Side-chain changes in an antibody Fv designed against a Chloroflexota thioredoxin family protein

The target, a thioredoxin family protein from a Chloroflexota bacterium (possibly a single domain of it), had the sequence: MDIELLYFDGCPSWQHTLADLQALLAEAGRDDEVRLVKVDSMDAAERLRFLGSPTVRVDGRDVESGIPAEGYGMECRLYWVDGKPAGTPPREWLARAIAAG

The starting Fv had the sequences: VH: EVQLVESGGGLVQPGGSLRLSCAASGFDLSTKLIHWVRQAPGKGLEWVAYIDSVLGVIDYADSVKGRFTISADTSKNTAYLQMNSLRAEDTAVYYCARRLEPPSGGYSFIFAYWGQGTLVTVSS VL: DIQMTQSPSSLSASVGDRVTITCRASQDISKSLAWYQQKPGKAPKLLIYSASTLQSGVPSRFSGSGSGTDFTLTISSLQPEDFATYYCQQYDQIPATFGQGTKVEIK

Modelled complex:
């Protein structure tokens, strides 16, 4: 299972997401490693289709369904959960993606 | 109509403090990034700081880290720049600015909306 | 930080002239470049982003080109209202940085 965490240093919330991923993998009895990918330029953001920090992909698929094909950038990513904005994907989305892999 | 109005500029001695305000109208400050950008007299532009009020994310230029504090009061639709330990090189017109808004993500540092600016002069 | 160098620092031209301003980045910034116009006593106005994309409401006589390190702003037929200082700005890497400006004077 290929788990990528793409991040931008200006949005430090990715560290919380890393901790969530590691805890979920341990709970599942898995030894997969999370691959960290630093995005430090707009050129990299465009090439990687980076919607903002943090972005989590499991086997190349974003953990959020229905993501746009544009608006890539070196910035913080908003996750809308129950009508409220958050700076990290919900733990349940991460768990679901890990279970499907 | 999007408007940004800066205030609070003036003359201050080195080592002094000032607080600048950026009053926003035509949009909800809580949904947008707000930047401060400054321009020394007869010089070019320098990015200073931004705040994302939704996520509580803040960043500063190295030239002002530890001396300046950006904040926002969303109930007043106003952003602030608290400037402490002011130096002669901080003399500038200070603009607040809002980024170009793409469909999602992307262009945090493309400044599509600007206030009129407020002059800060740091001199003995 | 990425340094942005503009040339010329100033120029004079007549109404109807073609005007060209150049901007050089100290490293490859791909197309992450914006151009601003600033008139005396006024805030900057965004003209172009992504090196060549014209901002809404900007006259078509303005155009931008370039990629990598070398960029150009062109005014195809200078008008009296185009008297201003023009700044380039990179946004490929933080901090965003600006050129020192090019002052365009109407003869």
């Amino acid at each position: 299972m290929d788990i990528e965490l793409l991040y931008f240093d200006g949005c430090p919330s990715w560290q919380h997401t890393l901790a969530d991923l590691q805890a979920l993998l341990a709970e599942a009895g898995r030894d997969d490693e999370v691959r960290l990918v630093k995005v430090d330029s707009m050129d990299a953001a465009e090439r990687l289709r980076f919607l903002g920090s943090p972005t989590v992909r499991v086997d190349g698929r974003d953990v959020e369904s229905g993501i746009p094909a544009e608006g890539y950038g070196m910035e913080c990513r908003l996750y809308w959960v129950d009508g409220k904005p958050a700076g990290t994907p919900p733990r349940e989305w991460l768990a679901r993606a890990i279970a499907a892999g | 109509e999007v408007q940004l109005v800066e205030s609070g500029g003036g003359l201050v001695q080195p080592g002094g403090s000032l607080r600048l305000s950026c009053a926003a109208s035509g949009f909800d400050l809580s949904t947008k990034l707000i930047h401060w950008v400054r321009q020394a007299p007869g010089k070019g532009l320098e990015w200073v700081a931004y705040i994302d009020s939704v996520l509580g994310v803040i960043d500063y230029a190295d030239s002002v880290k530890g001396r300046f504090t950006i904040s926002a009061d969303t109930s007043k639709n106003t952003a602030y720049l608290q400037m402490n330990s002011l130096r002669a090189e901080d003399t500038a017109v200070y603009y607040c600015a809002r980024r170009l808004e793409p469909p999602s993500g992307g262009y945090s540092f493309i400044f599509a909306y600007w206030g009129q600016g407020t002059l800060v002069t740091v001199s003995s | 930080d990425i340094q942005m160098t503009q040339s010329p620092s100033s120029l004079s031209a007549s109404v109807g002239d073609r005007v060209t301003i150049t901007c050089r980045a100290s490293q490859d910034i791909s197309k992450s470049l914006a151009w601003y116009q600033q008139k005396p006593g006024k805030a900057p106005k965004l003209l172009i982003y992504s090196a060549s994309t014209l901002q809404s409401g900007v006259p078509s006589r303005f155009s931008g080109s370039g990629s990598g390190t070398d960029f150009t702003l062109t005014i195809s037929s200078l008008q009296p209202e185009d008297f201003a200082t023009y700044y380039c700005q990179q946004y490929d890497q933080i901090p965003a940085t600006f050129g020192q400006g090019t002052k365009v004077e109407i003869k």

The site combined helix residues M42 and D43, strand residues P85 and A86, and loops carrying F8, S41 and much of E70 to L78. CDR-H2 lay against C76, L78, P85 and A86, and CDR-H3 formed a salt bridge with E75. The light chain met F8, M74 and S41 to D43. Binder residues are marked VH or VL and numbered sequentially along each chain, and unmarked residues belong to the target. All structures and binding outcomes came from computation, and none was measured. Each round was built on, and compared with, the baseline, meaning the best design up to that point.

Round 1 made VH S104G + VH F109W in CDR-H3. The serine had hydrogen-bonded to the E70 backbone, and the phenylalanine had no stable target contact. Predicted binding improved, and the pair became the baseline. The glycine only grazed E70 and G71, and the tryptophan only grazed M74. These contacts did not explain the gain, but the serine's hydrogen bond was evidently dispensable.

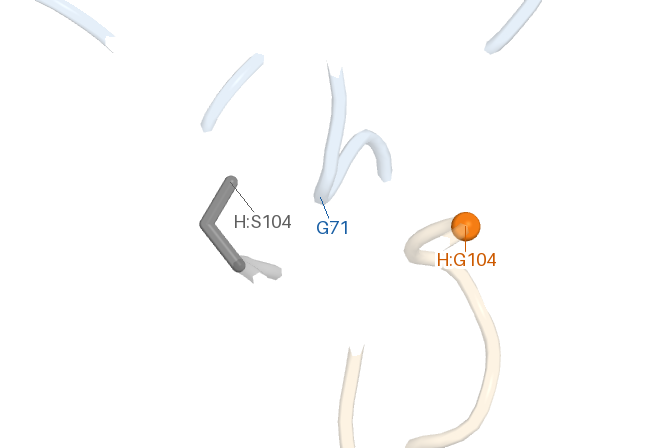
VH S104G near target G71, with the old binder laid onto the new pose; in close-ups the old side chain is gray, the new one orange and target residues blue. Only one of the repeated predictions is pictured each time, with dashes for its possible hydrogen bonds; the description keeps to bonds found in a majority of the models.

Round 2 tested VH D52M, at a CDR-H2 aspartate that made no lasting contact with the target. Predicted affinity rose, and the change was kept. The methionine packed against C76, although VH V54 lost its contact with L78 and VH S108 its hydrogen bond to E75. A flexible nonpolar side chain probably suited this hydrophobic patch better than a carboxylate, which is costly to remove from water.

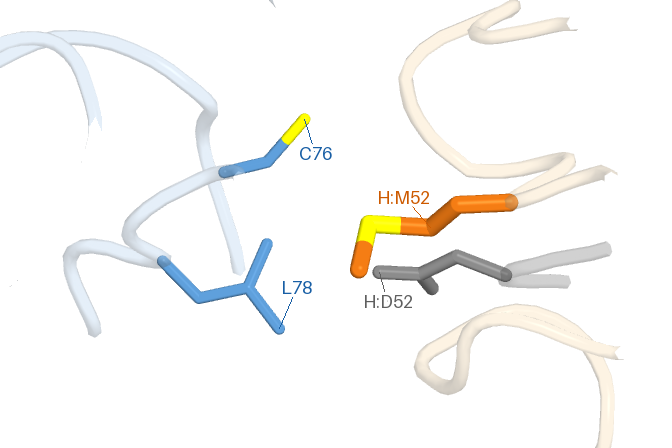
VH D52M with target C76 and L78.

Round 3 combined VH T31V + VH Y50G + VL S32R. The threonine had rested on L78, the tyrosine had brushed F8 and G10, and the serine had brushed M42. The variant ranked far worse and was dropped. No reliable complex was predicted, so its contacts could not be read. Removing an aromatic ring from CDR-H2 or placing a charge beside M42 may have been responsible, but the changes were not separated.

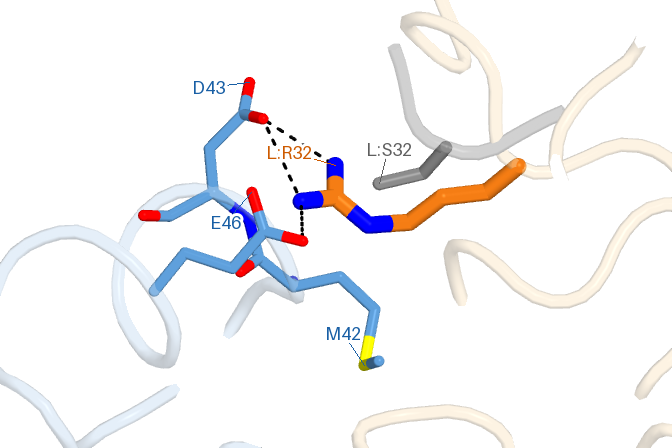
VL S32R with target M42, D43 and E46.

In round 4 the changes were VH V57T + VH P103K + VH Y107R. The valine had packed against C76, while the proline lightly touched E70 and the tyrosine lightly touched Y72 and E75. Predicted binding was greatly reduced, and the baseline stood. Again the binding pose was uncertain. Positive charges might seem suited to the nearby glutamates, but these replaced a rigid proline and an aromatic ring that may have shaped CDR-H3. The threonine also added polarity at a nonpolar contact.

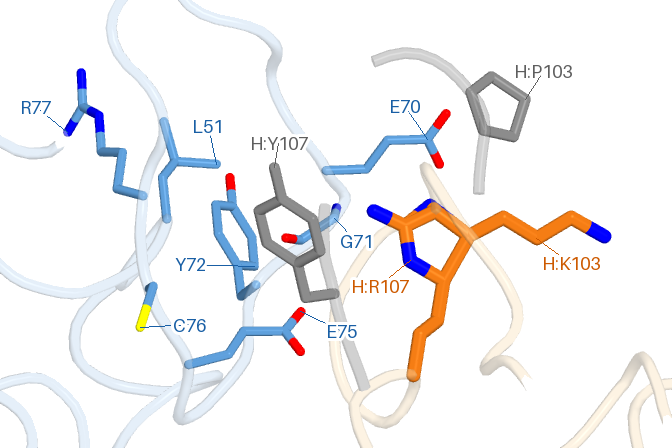
VH Y107R and VH P103K near target E70, Y72 and E75, with the variant laid onto the earlier design's pose.

Round 5 paired VH P102R + VL I94P. The CDR-H3 proline had skimmed G71, and the CDR-L3 isoleucine had packed against F8 and M74. Predicted affinity fell sharply, and neither change was retained. The arginine formed a salt bridge with E70, while the new proline kept M74 but no longer packed on F8. Lost hydrophobic contact or a constrained CDR-L3 backbone may have outweighed the salt bridge, though the arginine could have carried its own cost.

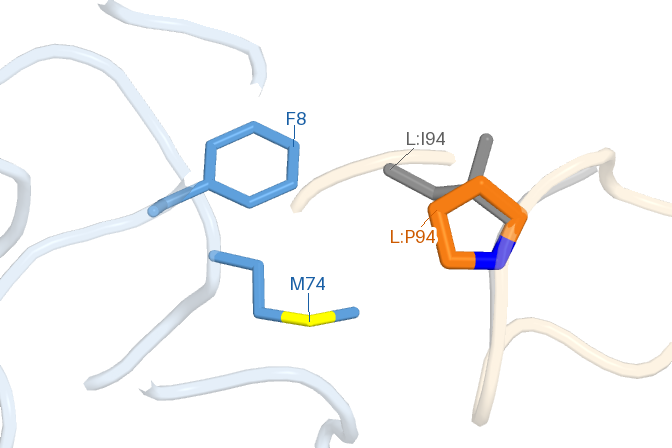
VL I94P with target F8 and M74.

Round 6 applied VH T31V + VL Q93R. The CDR-H1 threonine lay against L78, and the CDR-L3 glutamine made only glancing contact with D40, S41 and M74. This design was predicted to bind more tightly and became the baseline. The valine packed against both L78 and W80, the arginine formed a salt bridge with D40 and lay against S41, and VL S32 settled onto M42. Both changes matched their surroundings, with a methyl replacing a hydroxyl beside nonpolar residues and a positive charge meeting an acid, so either could have contributed. The result also made VH T31V an unlikely sole cause of the loss in round 3.

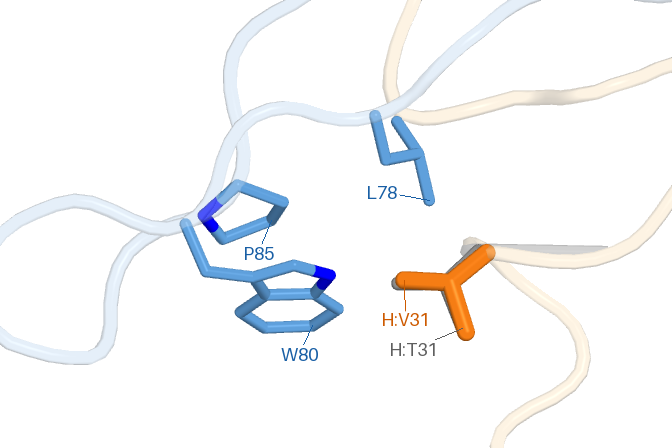
VH T31V with target L78, W80 and P85.

Round 7 introduced VH L33P + VL S32F + VL Y91N. The leucine had been in marginal contact with E75, and both the serine and the tyrosine had packed against M42. The variant ranked better, and all three changes were carried forward. The phenylalanine covered M42, D43 and E46 on the helix, whereas the asparagine only brushed M42 and M74 and the proline remained marginal at E75. Elsewhere, VL K31 gained a salt bridge with E46 and VH M52 reached L78. The new ring plausibly took over from the tyrosine on M42 while covering more of the helix, but its share of the gain was not isolated.

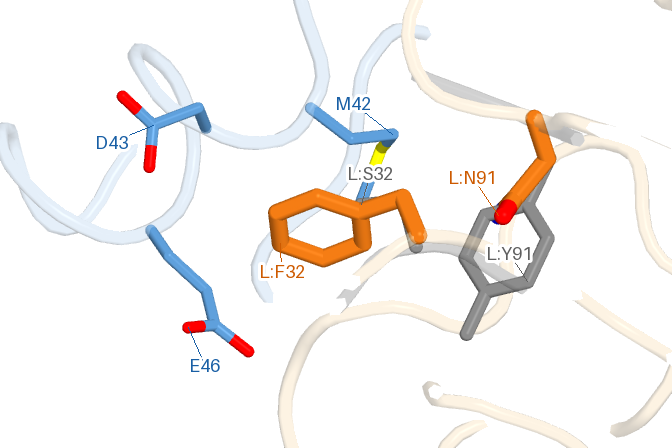
VL S32F and VL Y91N with target M42, D43 and E46.

Round 8 made VH G105S + VL R93S. The glycine had grazed G71, and the arginine had paired with D40 and packed against S41. Predicted binding was essentially unchanged, so the baseline was retained. VL S93 kept only faint contact with D40 and M74, and VH V31 left L78. In exchange, VH S105 hydrogen-bonded to E46, VH Y50 bonded to the G10 backbone, and VH P103 and VH Y107 packed against E70 and G71, respectively. Either these gains offset the losses or the D40 salt bridge contributed little.

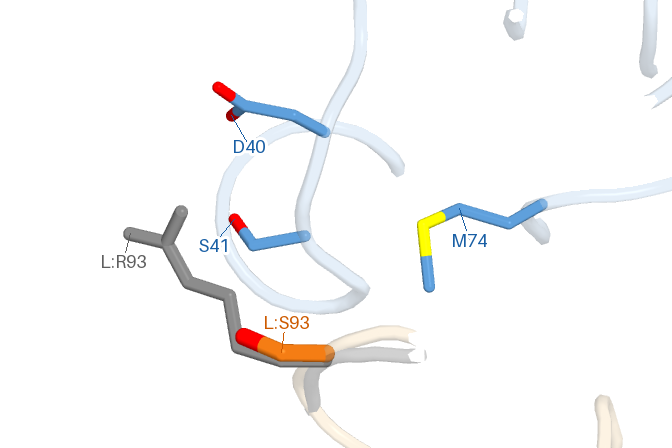
VL R93S with target D40, S41 and M74.

Round 9 tested VL N91K alone, where the asparagine lightly touched M42 and M74. Predicted affinity fell, and the asparagine stayed. The lysine touched the same methionines just as lightly, so the contacts offered no explanation. One possibility was the cost of holding a charge beside nonpolar residues without an acidic partner.

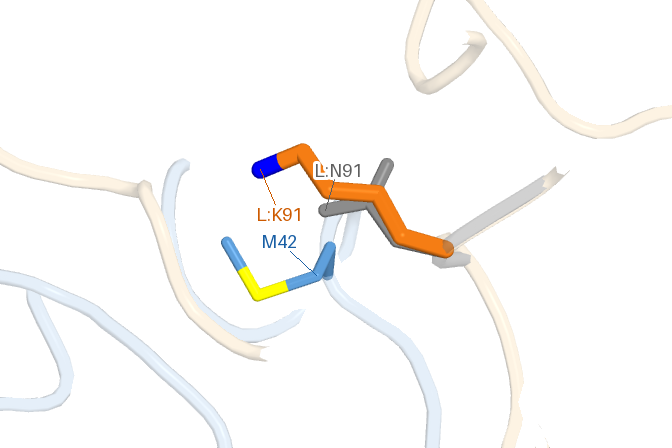
VL N91K with target M42.

Round 10 combined VH L55W + VL R93G. The leucine had nestled among C76, L78, A86 and G87, and the arginine had engaged D40 and S41. The variant was predicted to bind much more weakly and was discarded. The tryptophan packed only against L78 and G87, and the glycine hardly reached D40. VH R99 also lost its packing on E75, and VL S30 its hydrogen bond to D43. Because the arginine had been replaced without net loss in round 8, a poor fit of the bulky indole was the likelier cause, although glycine may also have loosened CDR-L3.

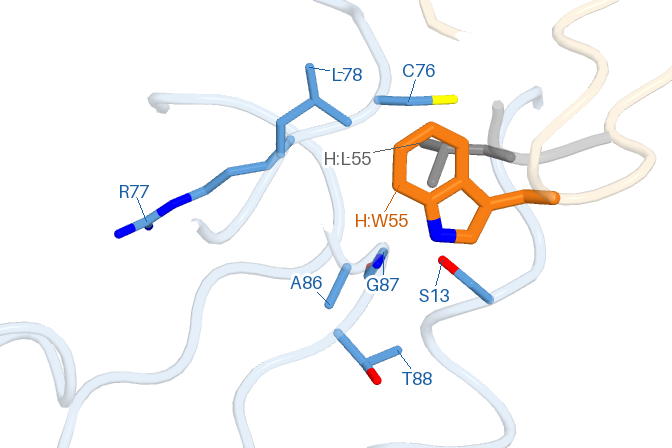
VH L55W with target C76, L78, A86 and G87.

In round 11 the change was VL D92Q. The aspartate had hydrogen-bonded to the backbone of M42 and D43, partly through its own main chain. The design ranked about level with the baseline and was not adopted. The glutamine preserved those bonds and added packing on S41, while VL R93 gained a bond to the D40 backbone and VL S30 lost its bond to D43. Hydrogen bonding to the backbone appeared to matter more here than charge.

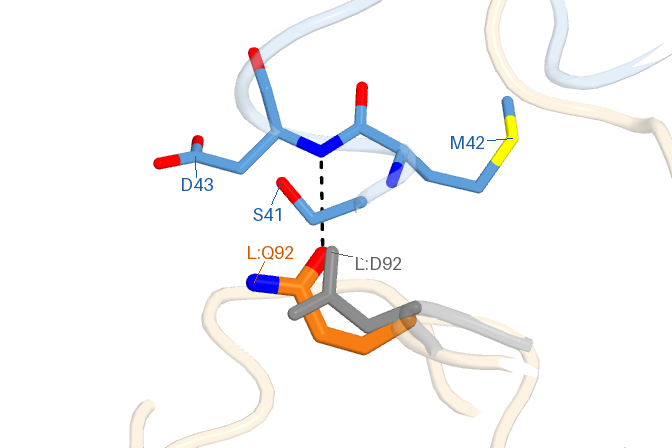
VL D92Q with target S41, M42 and D43.

Round 12 tested VH V57W, at the CDR-H2 valine that rested on C76. Predicted binding was reduced, and the valine was kept. The tryptophan reached F8, C11, E75 and C76, but VH R99 no longer packed against E75. The larger ring may have crowded this neighboring interaction, so broader contact did not amount to a better fit.

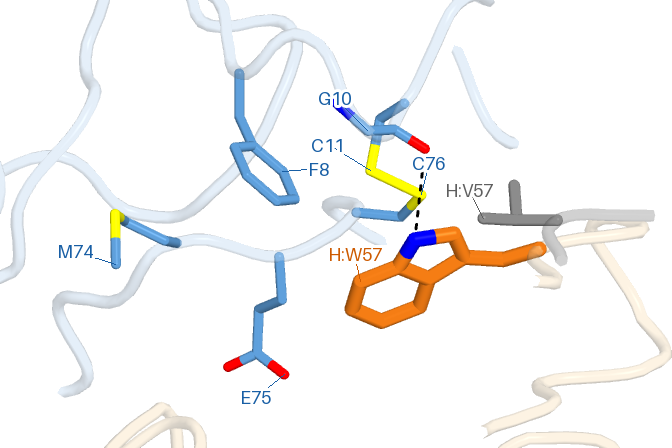
VH V57W with target F8, C11, E75 and C76.

Round 13 made VH Y50P + VH Y107R + VL F32R. VH Y50 had skimmed F8 and G10, VH Y107 had no persistent target contact, and VL F32 had covered M42, D43 and E46. The variant ranked far below the baseline and was set aside. It yielded no dependable pose. It shared the loss of VH Y50 and the arginine at VL 32 with round 3, and VH Y107R with round 4. The tyrosines may have supported the binder's own loops, and arginine may have been a poor cover for M42, but none of these changes was tested alone.

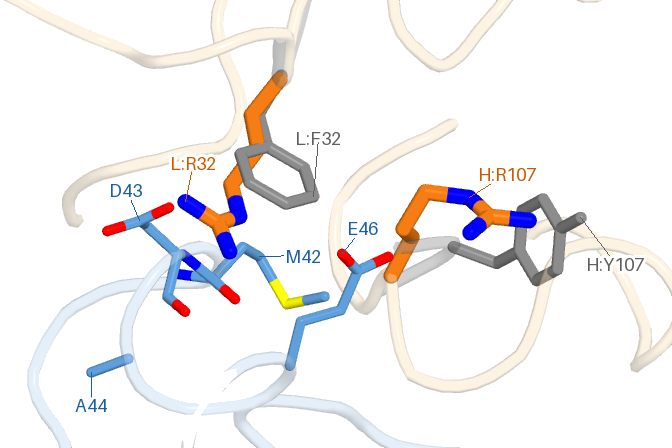
VL F32R and VH Y107R with target M42, D43 and E46, the variant laid onto the earlier design's pose.

Round 14 paired VH W109I + VL N91L. The tryptophan had brushed M74, and the asparagine had brushed M42 and M74. Predicted affinity dropped, leaving the baseline in place. The isoleucine made no stable target contact, and the leucine only grazed M42. VH G106 gained a backbone bond with G71 and VH Y107 packed on E75, but VH S108 lost its bond to the M74 backbone and VH V31 left L78. These scattered shifts suggested that the changes acted indirectly, by repositioning the loops.

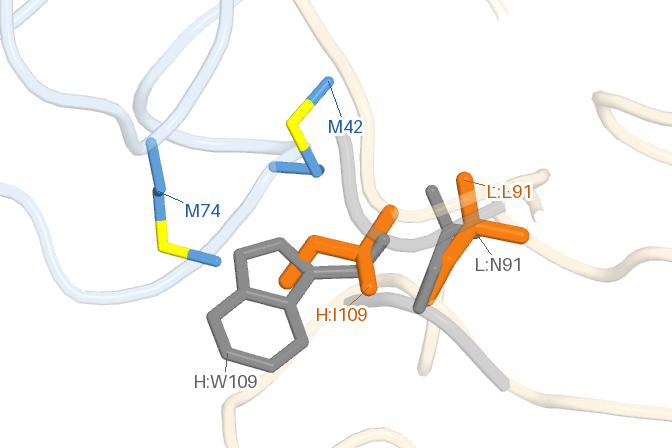
VL N91L and VH W109I with target M42 and M74.

Round 15 tested VH P102V, at the proline that lightly touched G71. Predicted binding stayed about the same, and the change was not taken up. The valine made no lasting target contact. Proline thus seemed inessential here, which pointed to the added arginine or VL I94P as the source of the loss in round 5.

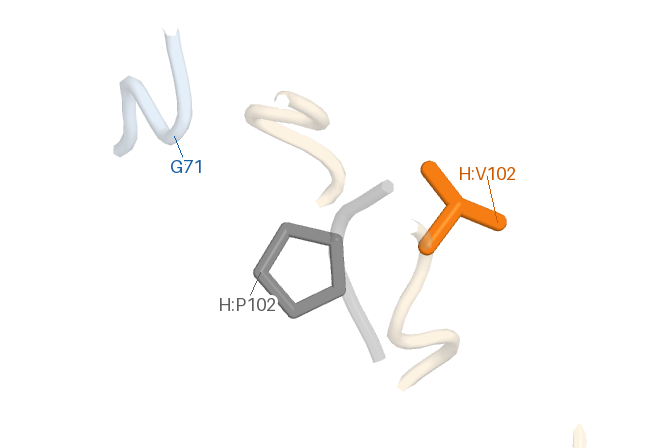
VH P102V with target G71.

The best design overall was that of round 7, carrying VH T31V + VH L33P + VH D52M + VH S104G + VH F109W + VL S32F + VL Y91N + VL Q93R. It ranked far better than the start, and its interface was predicted with confidence.

Its sequences were: VH: EVQLVESGGGLVQPGGSLRLSCAASGFDLSVKPIHWVRQAPGKGLEWVAYIMSVLGVIDYADSVKGRFTISADTSKNTAYLQMNSLRAEDTAVYYCARRLEPPGGGYSWIFAYWGQGTLVTVSS VL: DIQMTQSPSSLSASVGDRVTITCRASQDISKFLAWYQQKPGKAPKLLIYSASTLQSGVPSRFSGSGSGTDFTLTISSLQPEDFATYYCQQNDRIPATFGQGTKVEIK

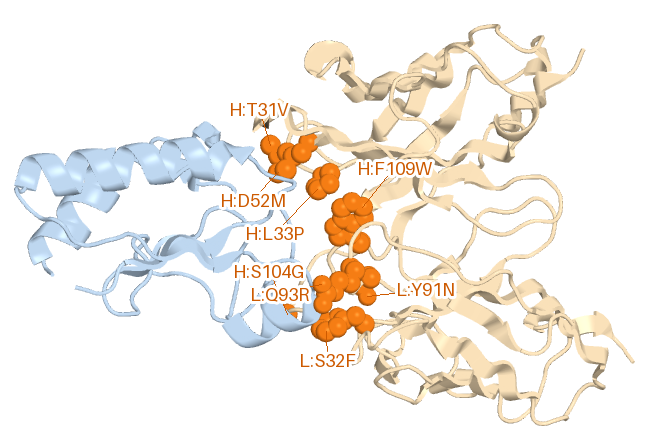
The whole final complex, with the target pale blue, the binder pale orange and side chains that differ from the start shown as orange spheres.

Taken together, the predictions favored medium-sized nonpolar side chains over the patch formed by C76, L78, P85 and A86, supplied by VH V31, M52, V54, L55 and V57. Methionine at VH 52 was the only gain traced to a single change. At the helix, the favored design placed an aromatic ring on M42 (VL F32) and hydrogen-bonding groups at D43 and the adjoining backbone (VL S30 and either aspartate or glutamine at VL 92). VL I94 provided branched nonpolar contact with F8 and M74, and VH S108 bonded to the M74 backbone. Positive charges paired with acids through VH R99 at E75, VL K31 at E46 and VL R93 at D40, though the last appeared replaceable.

The predictions disfavored tryptophan at VH 57 and lysine at VL 91, each tested alone. On the less certain evidence of combined changes, they also disfavored tryptophan at VH 55, proline at VL 94, arginine at VL 32, added positive charge in CDR-H3, and loss of VH Y50, Y107 or W109. Well-fitted nonpolar packing was favored more consistently than extra bulk or extra charge.